# Editing a nanobody against a DUF4377 domain-containing protein

The surface this nanobody covers on its target, a DUF4377 domain-containing protein, is a patch of strands and loops bearing aromatic, aliphatic and polar side chains.

Target sequence: MKKMKTILKGAFPVLALAVLTQCTTTPKTTSGDQKTFIVGPQTADCTGVAPMKCLQVKENASENWTNFYSNIEGFTYEPGYEYVLQVKTEKIANPPADGSSIKYTLIKQISKTKK

Starting nanobody: QVQLVESGGGLVQAGGSLRLSCAASGFTFSAHSFGWYRQAPGKQRELVAAIDANGKTYYADFVKGRFTISRGNAKNTVYLQMNSLSVEDTAVYYCATAIQGGISEPPKIYWGQGTQVTVSS

In silico complex, binder last:
């Protein structure tokens, strides 16, 4: 009367696993124009064109902080928080100069953690 | 090629005004800070004013509210409005910017050729 119903339940886990794996494999954009930045909870004194406060940035948790002398368009920095950002990078399409100039634009603030 | 071209200098009487312009090309203007420096004969080059990419400004103490730095991102131009000029303001004025090639690289400083400002008493 109820003996075969229990055996069919074992097949369900296989279908659920296939769905979960498909959701994790969809990349958003090409890797050449997006980066993940980690932004530190404190600025540092630095010197660009004048004495200034530099954001502290790294691309990986294992790296050391470095001074960031540029701007991330659309990002509002608040001291006391560590951020993980997804940023768009854009080179000048036809630069007349030898120096690279990169425009950084916030795509997404992945996290903002009080430190 | 990164270029900074200053203009608007000249001879002016004490108490007068000048507006300096710095036309920039060869890089992403809106992402960078700019500064005005000056150098009188026999003196060290000194910071006058600076403006960052967000429009925040800095002035040397000797400016005392007489000068205003601004930027026109649509025109790729930085300005220095100079009011209440005195003979002590006589100098060559230089535009400068710092360009960082990547987040782990030190910036390089680029200078214009300068524009002469001469204030007569």
């Amino acid at each position: 009367m109820k003996k075969m119903k229990t055996i069919l339940k074992g097949a369900f886990p296989v279908l659920a696993l296939a769905v979960l794996t498909q959701c994790t494999t969809t990349p958003k954009t090409t890797s050449g124009d997006q980066k993940t930045f980690i932004v530190g909870p404190q600025t540092a004194d630095c010197t660009g064109v004048a004495p200034m406060k530099c954001l502290q940035v790294k691309e990986n948790a294992s790296e050391n902080w470095t001074n960031f002398y540029s701007n991330i368009e659309g990002f509002t920095y608040e001291p006391g928080y560590e951020y993980v950002l997804q940023v768009k990078t854009e080179k000048i399409a036809n630069p007349p100069a030898d120096g690279s100039s990169i425009k950084y634009t916030l795509i997404k603030q992945i996290s903002k953690t009080k430190k | 090629q990164v270029q900074l071209v200053e203009s608007g200098g000249g001879l002016v009487q004490a108490g007068g005004s000048l507006r300096l312009s710095c036309a920039a090309s060869g890089f992403t203007f809106s992402a960078h800070s700019f500064g005005w420096y000056r150098q009188a004969p026999g003196k060290q080059r000194e910071l006058v004013a600076a403006i960052d990419a967000n429009g925040k400004t800095y002035y040397a103490d000797f400016v005392k509210g007489r000068f205003t730095i601004s930027r026109g991102n649509a025109k790729n131009t930085v300005y220095l409005q100079m009011n209440s000029l005195s003979v002590e303001d006589t100098a060559v004025y230089y535009c400068a910017t710092a360009i960082q090639g990547g987040i782990s690289e030190p910036p390089k400083i680029y200078w214009g050729q300068g524009t002469q400002v001469t204030v007569s008493s």

All structures and outcomes here come from computation, with nothing measured experimentally. Numbering runs sequentially along each chain rather than following an antibody scheme. Target residues are marked as such; the rest are the binder's. Each trial is compared with the best design so far, and only improvements carry forward.

## Trial 1: Ile109Arg

Problem: Your budget covers only variants predicted to improve binding. Does Ile109Arg qualify?

Solution: It doesn't; predicted binding is flat. This CDR3 arginine hydrogen-bonds to the backbone of target Gly48, which isoleucine only grazes, but His32 loses its bond to target Ser101.

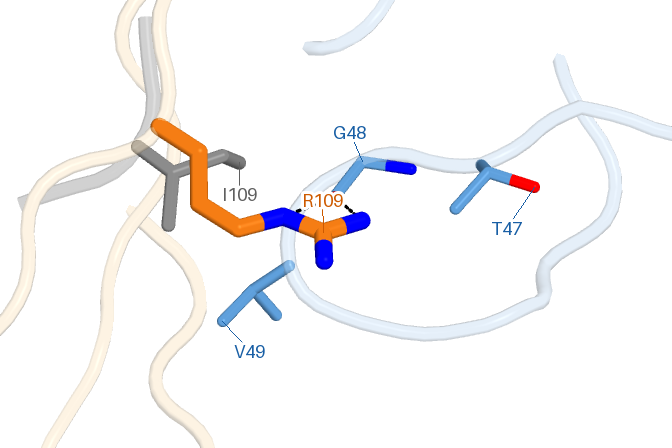
Ile109Arg, with the old side chain gray, the new one orange, and target Thr47, Gly48 and Val49 blue. Only one of the repeated predictions is pictured each time, with dashes for its possible hydrogen bonds; only those that persist from model to model count as bonds in the text.

## Trial 2: Ser33Gln

Problem: How does Ser33Gln look for binding?

Solution: Promising: predicted binding improves, and the edit stays. Serine in CDR1 scarcely reaches target Val49. Glutamine packs against target Val49 and Met52 and hydrogen-bonds to the backbone of target Val49 and Tyr69. Its extra length probably brings the amide within bonding range.

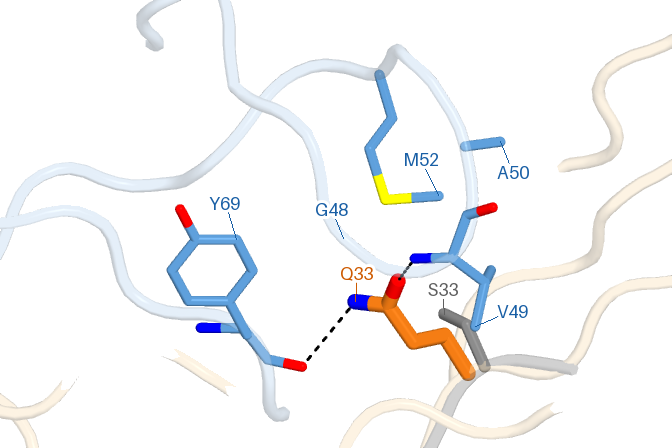
Ser33Gln beside target Val49, Met52 and Tyr69.

## Trial 3: Tyr58Phe

Problem: With Tyr58Phe, would the binder hold on more firmly?

Solution: No, about as firmly, by prediction. Without its hydroxyl, this CDR2 ring trades contact with target Met52 for target Pro51, while Ala31 gains a backbone hydrogen bond with target Asn71.

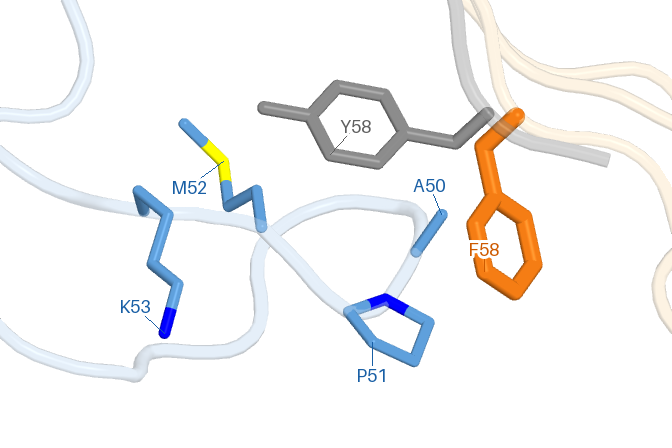
Tyr58Phe beside target Pro51 and Met52.

## Trial 4: Tyr110Leu

Problem: Say we introduce Tyr110Leu. Gain, loss, or no real change?

Solution: A predicted loss. Neither residue at this CDR3 position touches the target consistently, so the contacts leave the result unexplained.

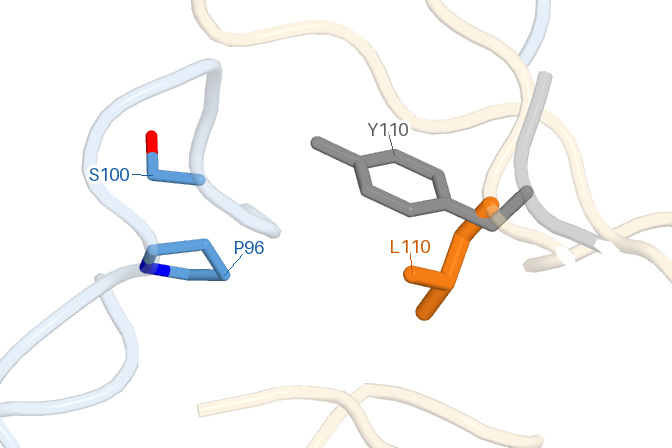
Tyr110Leu with target Pro96 and Ser100.

## Trial 5: Ile99Tyr

Problem: Does Ile99Tyr earn a place in your budget?

Solution: No; predicted binding falls sharply. Isoleucine in CDR3 rests against target Ser101. Tyrosine spreads across target Gly99, Ser100 and Ser101, bonding to the backbone of the last two, but Gln33 and Ile103 lose packing elsewhere. The bulky ring may unsettle the wider fit.

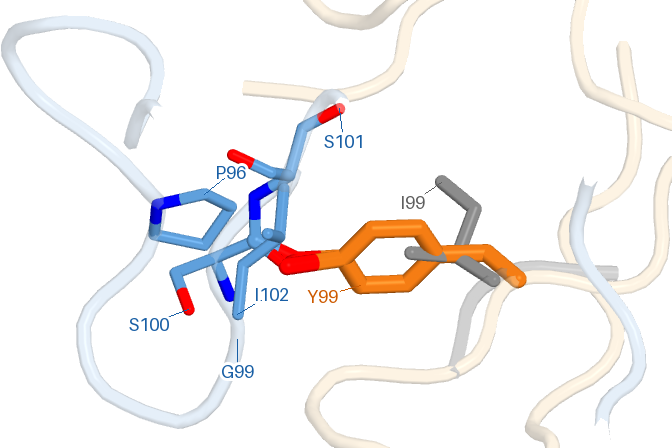
Ile99Tyr beside target Gly99, Ser100 and Ser101.

## Trial 6: Gln100Asn

Problem: What is the outlook for Gln100Asn?

Solution: Very poor; predicted binding deteriorates greatly. Glutamine in CDR3 lies against target Tyr69 and hydrogen-bonds to the backbone of target Asn67 and Tyr69. Asparagine may be too short to do likewise, although its placement is too uncertain to tell.

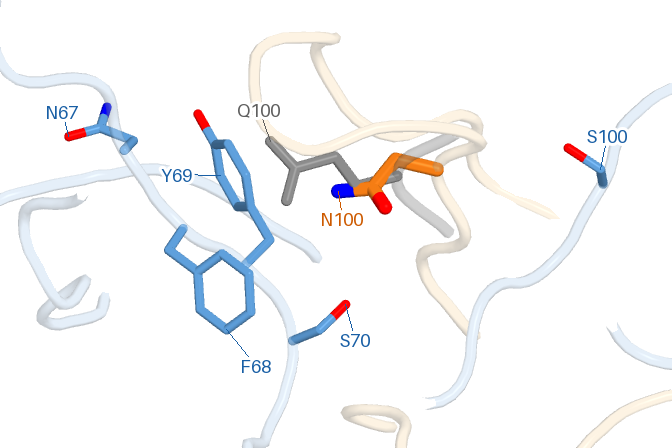
Gln100Asn with target Asn67 and Tyr69.

## Trial 7: Thr28Val

Problem: Would Thr28Val give a firmer hold?

Solution: Yes, the modelled hold is firmer, and the edit is kept. Threonine in CDR1 contacts target Ile92. Valine adds packing against target Ser101 and Lys103, and its backbone bonds to that serine. Exchanging a hydroxyl for a methyl plausibly suits this partly nonpolar spot.

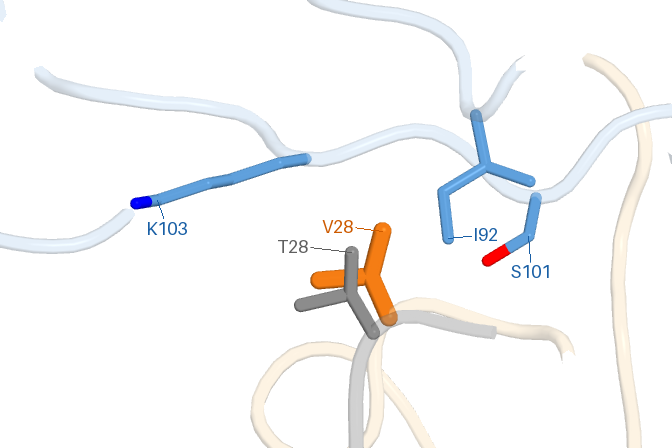
Thr28Val beside target Ile92, Ser101 and Lys103.

## Trial 8: Gln100Phe, Gly101Leu and Tyr110Arg

Problem: Say we combine Gln100Phe, Gly101Leu and Tyr110Arg in CDR3. Gain, loss, or neither?

Solution: A large predicted loss. Phe100 still touches target Tyr69 but forfeits both hydrogen bonds to the target backbone. Leu101 meets target Gly99, Arg110 replaces tyrosine's contacts with target Asp98 by a salt bridge, and His32 and Ile99 lose interactions with target Ser101. Losing glutamine is a likely contributor, but no edit is isolated.

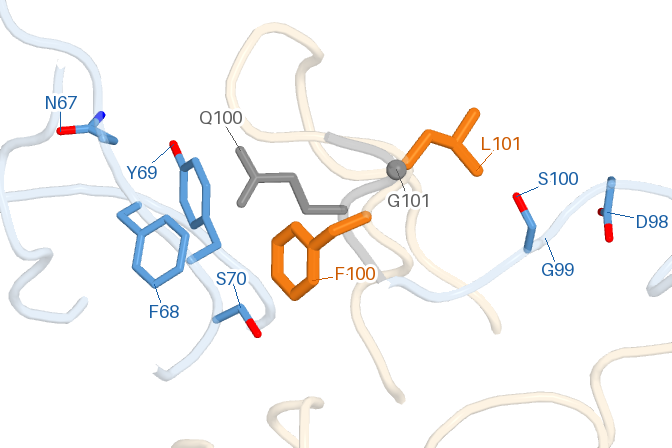
Gln100Phe and Gly101Leu with target Asn67, Tyr69 and Gly99.

## Trial 9: Ile109Gln

Problem: Does Ile109Gln qualify as an improvement?

Solution: It doesn't; computed binding is level. Like arginine, glutamine turns a faint contact with target Gly48 into a bond to its backbone. Meanwhile, Gln33 switches one bond from target Tyr69 to target Ala50.

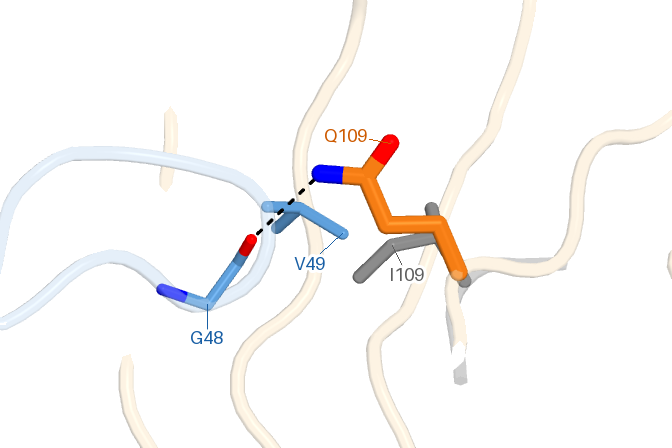
Ile109Gln beside target Gly48 and Val49.

## Trial 10: Tyr58Gln

Problem: How does Tyr58Gln look?

Solution: Unremarkable, with predicted binding unchanged. Packing against target Met52 gives way to a hydrogen bond with the backbone of target Pro51, and Gln33 loses its bond to target Tyr69. A ring seems dispensable here.

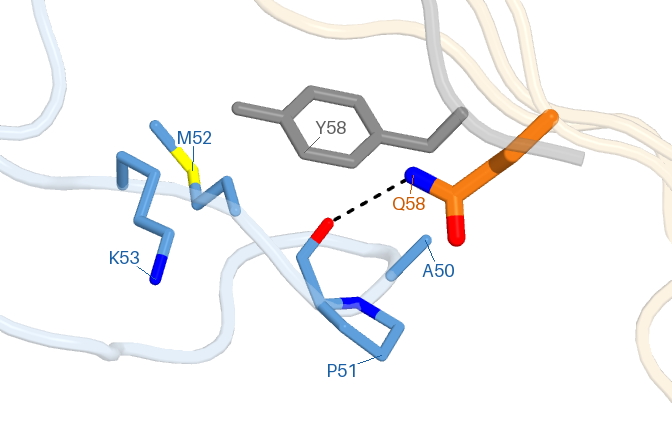
Tyr58Gln beside target Pro51 and Met52.

## Trial 11: Val28Thr, Gln33Ser and Tyr58Asn

Problem: Would Val28Thr, Gln33Ser and Tyr58Asn together tighten the grip?

Solution: No, the predicted grip loosens. Thr28 loses target Ile92, Ser33 gives up glutamine's bonds and packing, and Asn58 leaves target Met52. Undoing two earlier gains probably matters, though each edit's share is unknown.

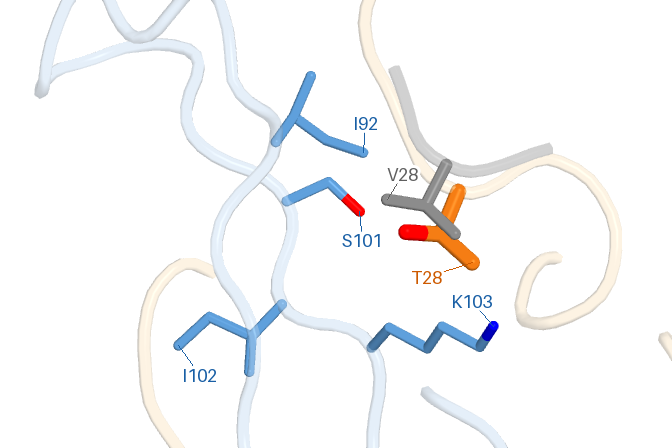
Val28Thr with target Ile92, Ser101 and Lys103.

## Trial 12: His32Tyr, Phe34Met and Pro106Glu

Problem: Suppose we make His32Tyr, Phe34Met and Pro106Glu. Gain, loss, or no real change?

Solution: A predicted gain, so all three carry forward. In CDR1, Tyr32 exchanges histidine's contacts with target Ser101 for packing against target Tyr69 and Ser70. Met34, like phenylalanine, only brushes target Val49, and Glu106 in CDR3 just reaches target Tyr69. Gln33 gains bonds to the backbone of target Ala50 and Pro51 but loses the one to target Tyr69, while Ala31 and Ala53 each lose a contact. The credit cannot be divided among the edits.

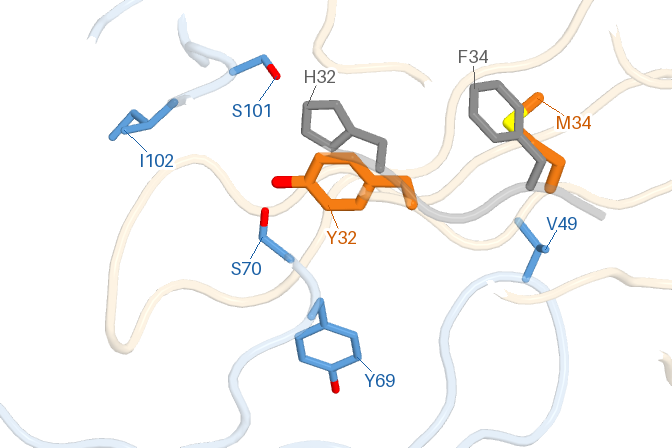
His32Tyr and Phe34Met with target Val49, Tyr69, Ser70 and Ser101.

## Trial 13: Gln100Ile

Problem: Is Gln100Ile worth your budget?

Solution: It isn't; predicted binding goes down. Isoleucine lies against target Phe68, Tyr69 and Ser70, but this wider packing apparently cannot replace glutamine's two bonds to the target backbone.

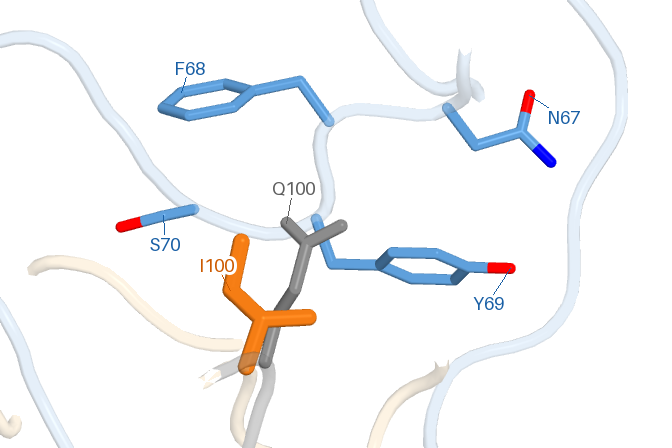
Gln100Ile beside target Phe68, Tyr69 and Ser70.

## Trial 14: Pro107Tyr

Problem: What are the prospects for Pro107Tyr?

Solution: Poor; modelled binding deteriorates. Tyrosine keeps proline's contact with target Tyr69 and adds packing and a hydrogen bond at target Thr47. These contacts don't explain the decline; perhaps proline's rigidity helps shape CDR3.

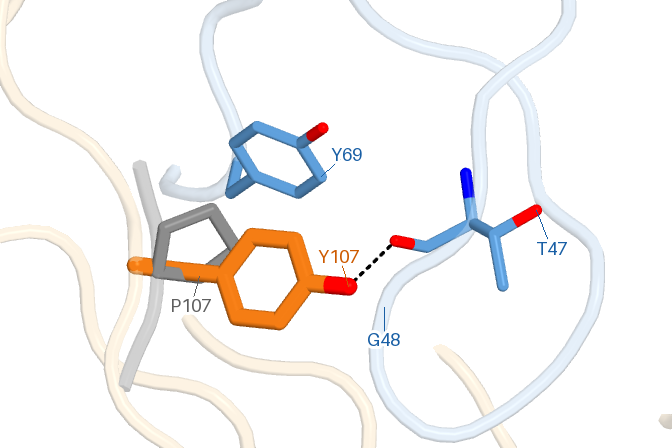
Pro107Tyr beside target Thr47 and Tyr69.

## Trial 15: Ile103Ser

Problem: Would the binder hold more firmly with Ile103Ser?

Solution: No, the expected hold is much the same. Both residues at this CDR3 position touch target Phe37 and Phe68. Serine adds hydrogen bonds to target Glu59 and, through its own backbone, target Thr66, possibly offsetting its smaller nonpolar surface.

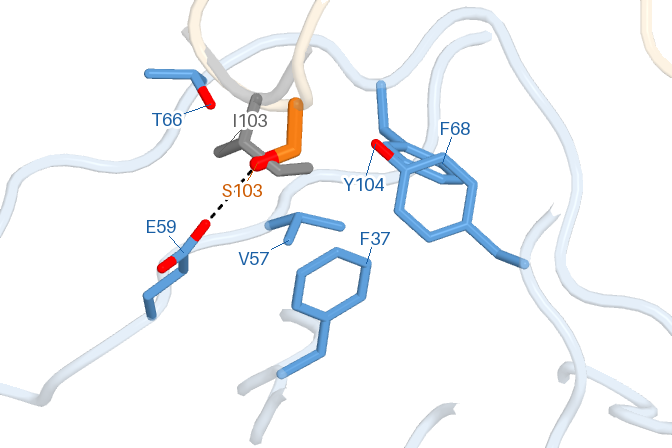
Ile103Ser with target Phe37, Glu59, Thr66 and Phe68.

## Trial 16: Gly35Ala

Problem: Say we build in Gly35Ala. Gain, loss, or neither?

Solution: No real change is predicted. The new CDR1 methyl meets target Val49, which glycine hardly reaches, and Ala98 joins it. There seems to be room but little reward.

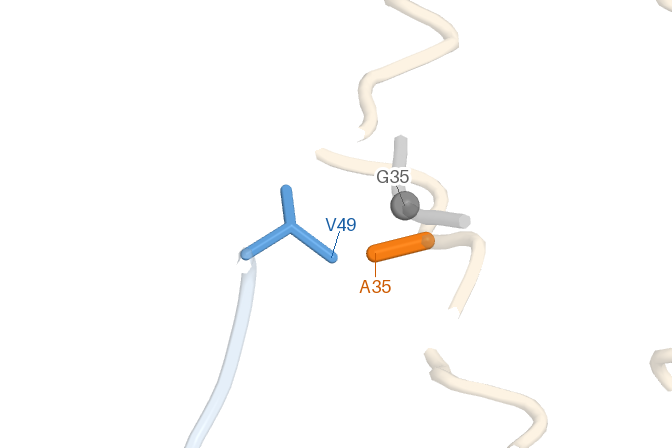
Gly35Ala beside target Val49.

## Trial 17: Gln33Ile

Problem: With funds only for improvements, does Gln33Ile qualify?

Solution: It doesn't; predicted binding drops steeply. Isoleucine still contacts target Val49 and Met52, but its side chain cannot bond to the backbone of target Val49, Ala50 and Pro51. With serine also inferior, this position appears to need both reach and polarity.

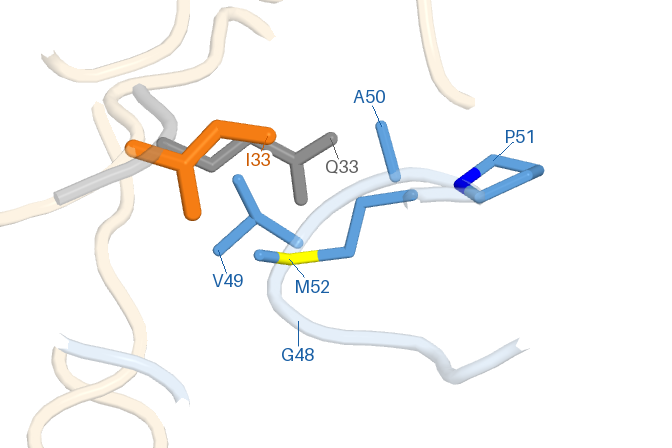
Gln33Ile beside target Val49, Ala50, Pro51 and Met52.

## Trial 18: Val28Ala, Met34Phe and Gly102Asp

Problem: How do Val28Ala, Met34Phe and Gly102Asp look together?

Solution: Poor; predicted binding weakens. Ala28 loses packing against target Ile92 and Ser101, and position 34 stays marginal. In CDR3, Asp102 replaces a lightly touching glycine with a negative charge near target Glu59. Lost packing and repulsion could both contribute.

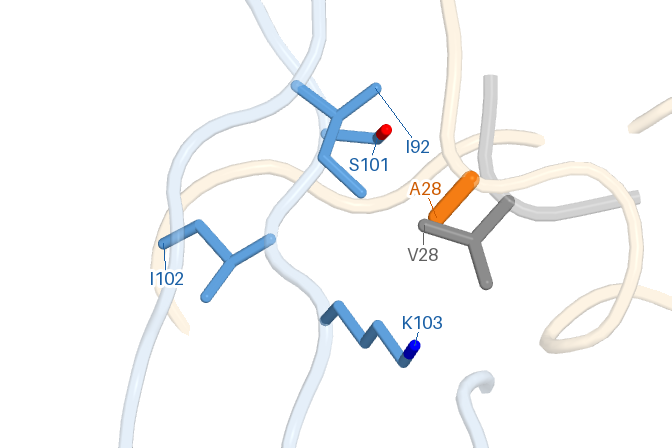
Val28Ala with target Ile92, Ser101 and Lys103.

## The design with Thr28Val, His32Tyr, Ser33Gln, Phe34Met and Pro106Glu

The best design overall comes from trial 12. It is predicted to bind far better than the starting nanobody, and its interface is modelled with confidence.

Final sequence: QVQLVESGGGLVQAGGSLRLSCAASGFVFSAYQMGWYRQAPGKQRELVAAIDANGKTYYADFVKGRFTISRGNAKNTVYLQMNSLSVEDTAVYYCATAIQGGISEEPKIYWGQGTQVTVSS

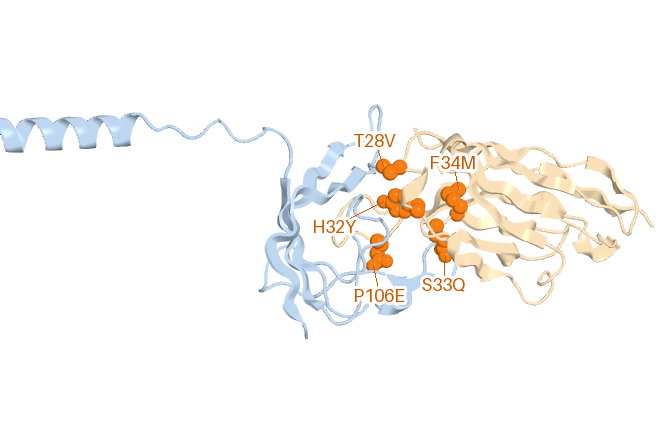
The final complex, with the target pale blue, the binder pale orange, and side chains that differ from the start as orange spheres.

## What this target wants

Above all, the predictions favor polar side chains long enough to hydrogen-bond with the target's backbone: Gln33 for target Val49 through Pro51, and Gln100 for target Asn67 and Tyr69. They also favor compact nonpolar packing, with Val28 against target Ile92, Ile99 against target Ser101, and Pro107 against target Tyr69. Tyr32, Met34 and Glu106 are supported as a set.

Positions 35, 58, 103 and 109 tolerate the single edits tried, so an added contact does not guarantee a gain. The predictions argue against shortening either key glutamine or making it nonpolar, placing tyrosine at 99 or 107, and replacing Tyr110 with leucine. More tentatively, they favor keeping negative charge away from target Glu59.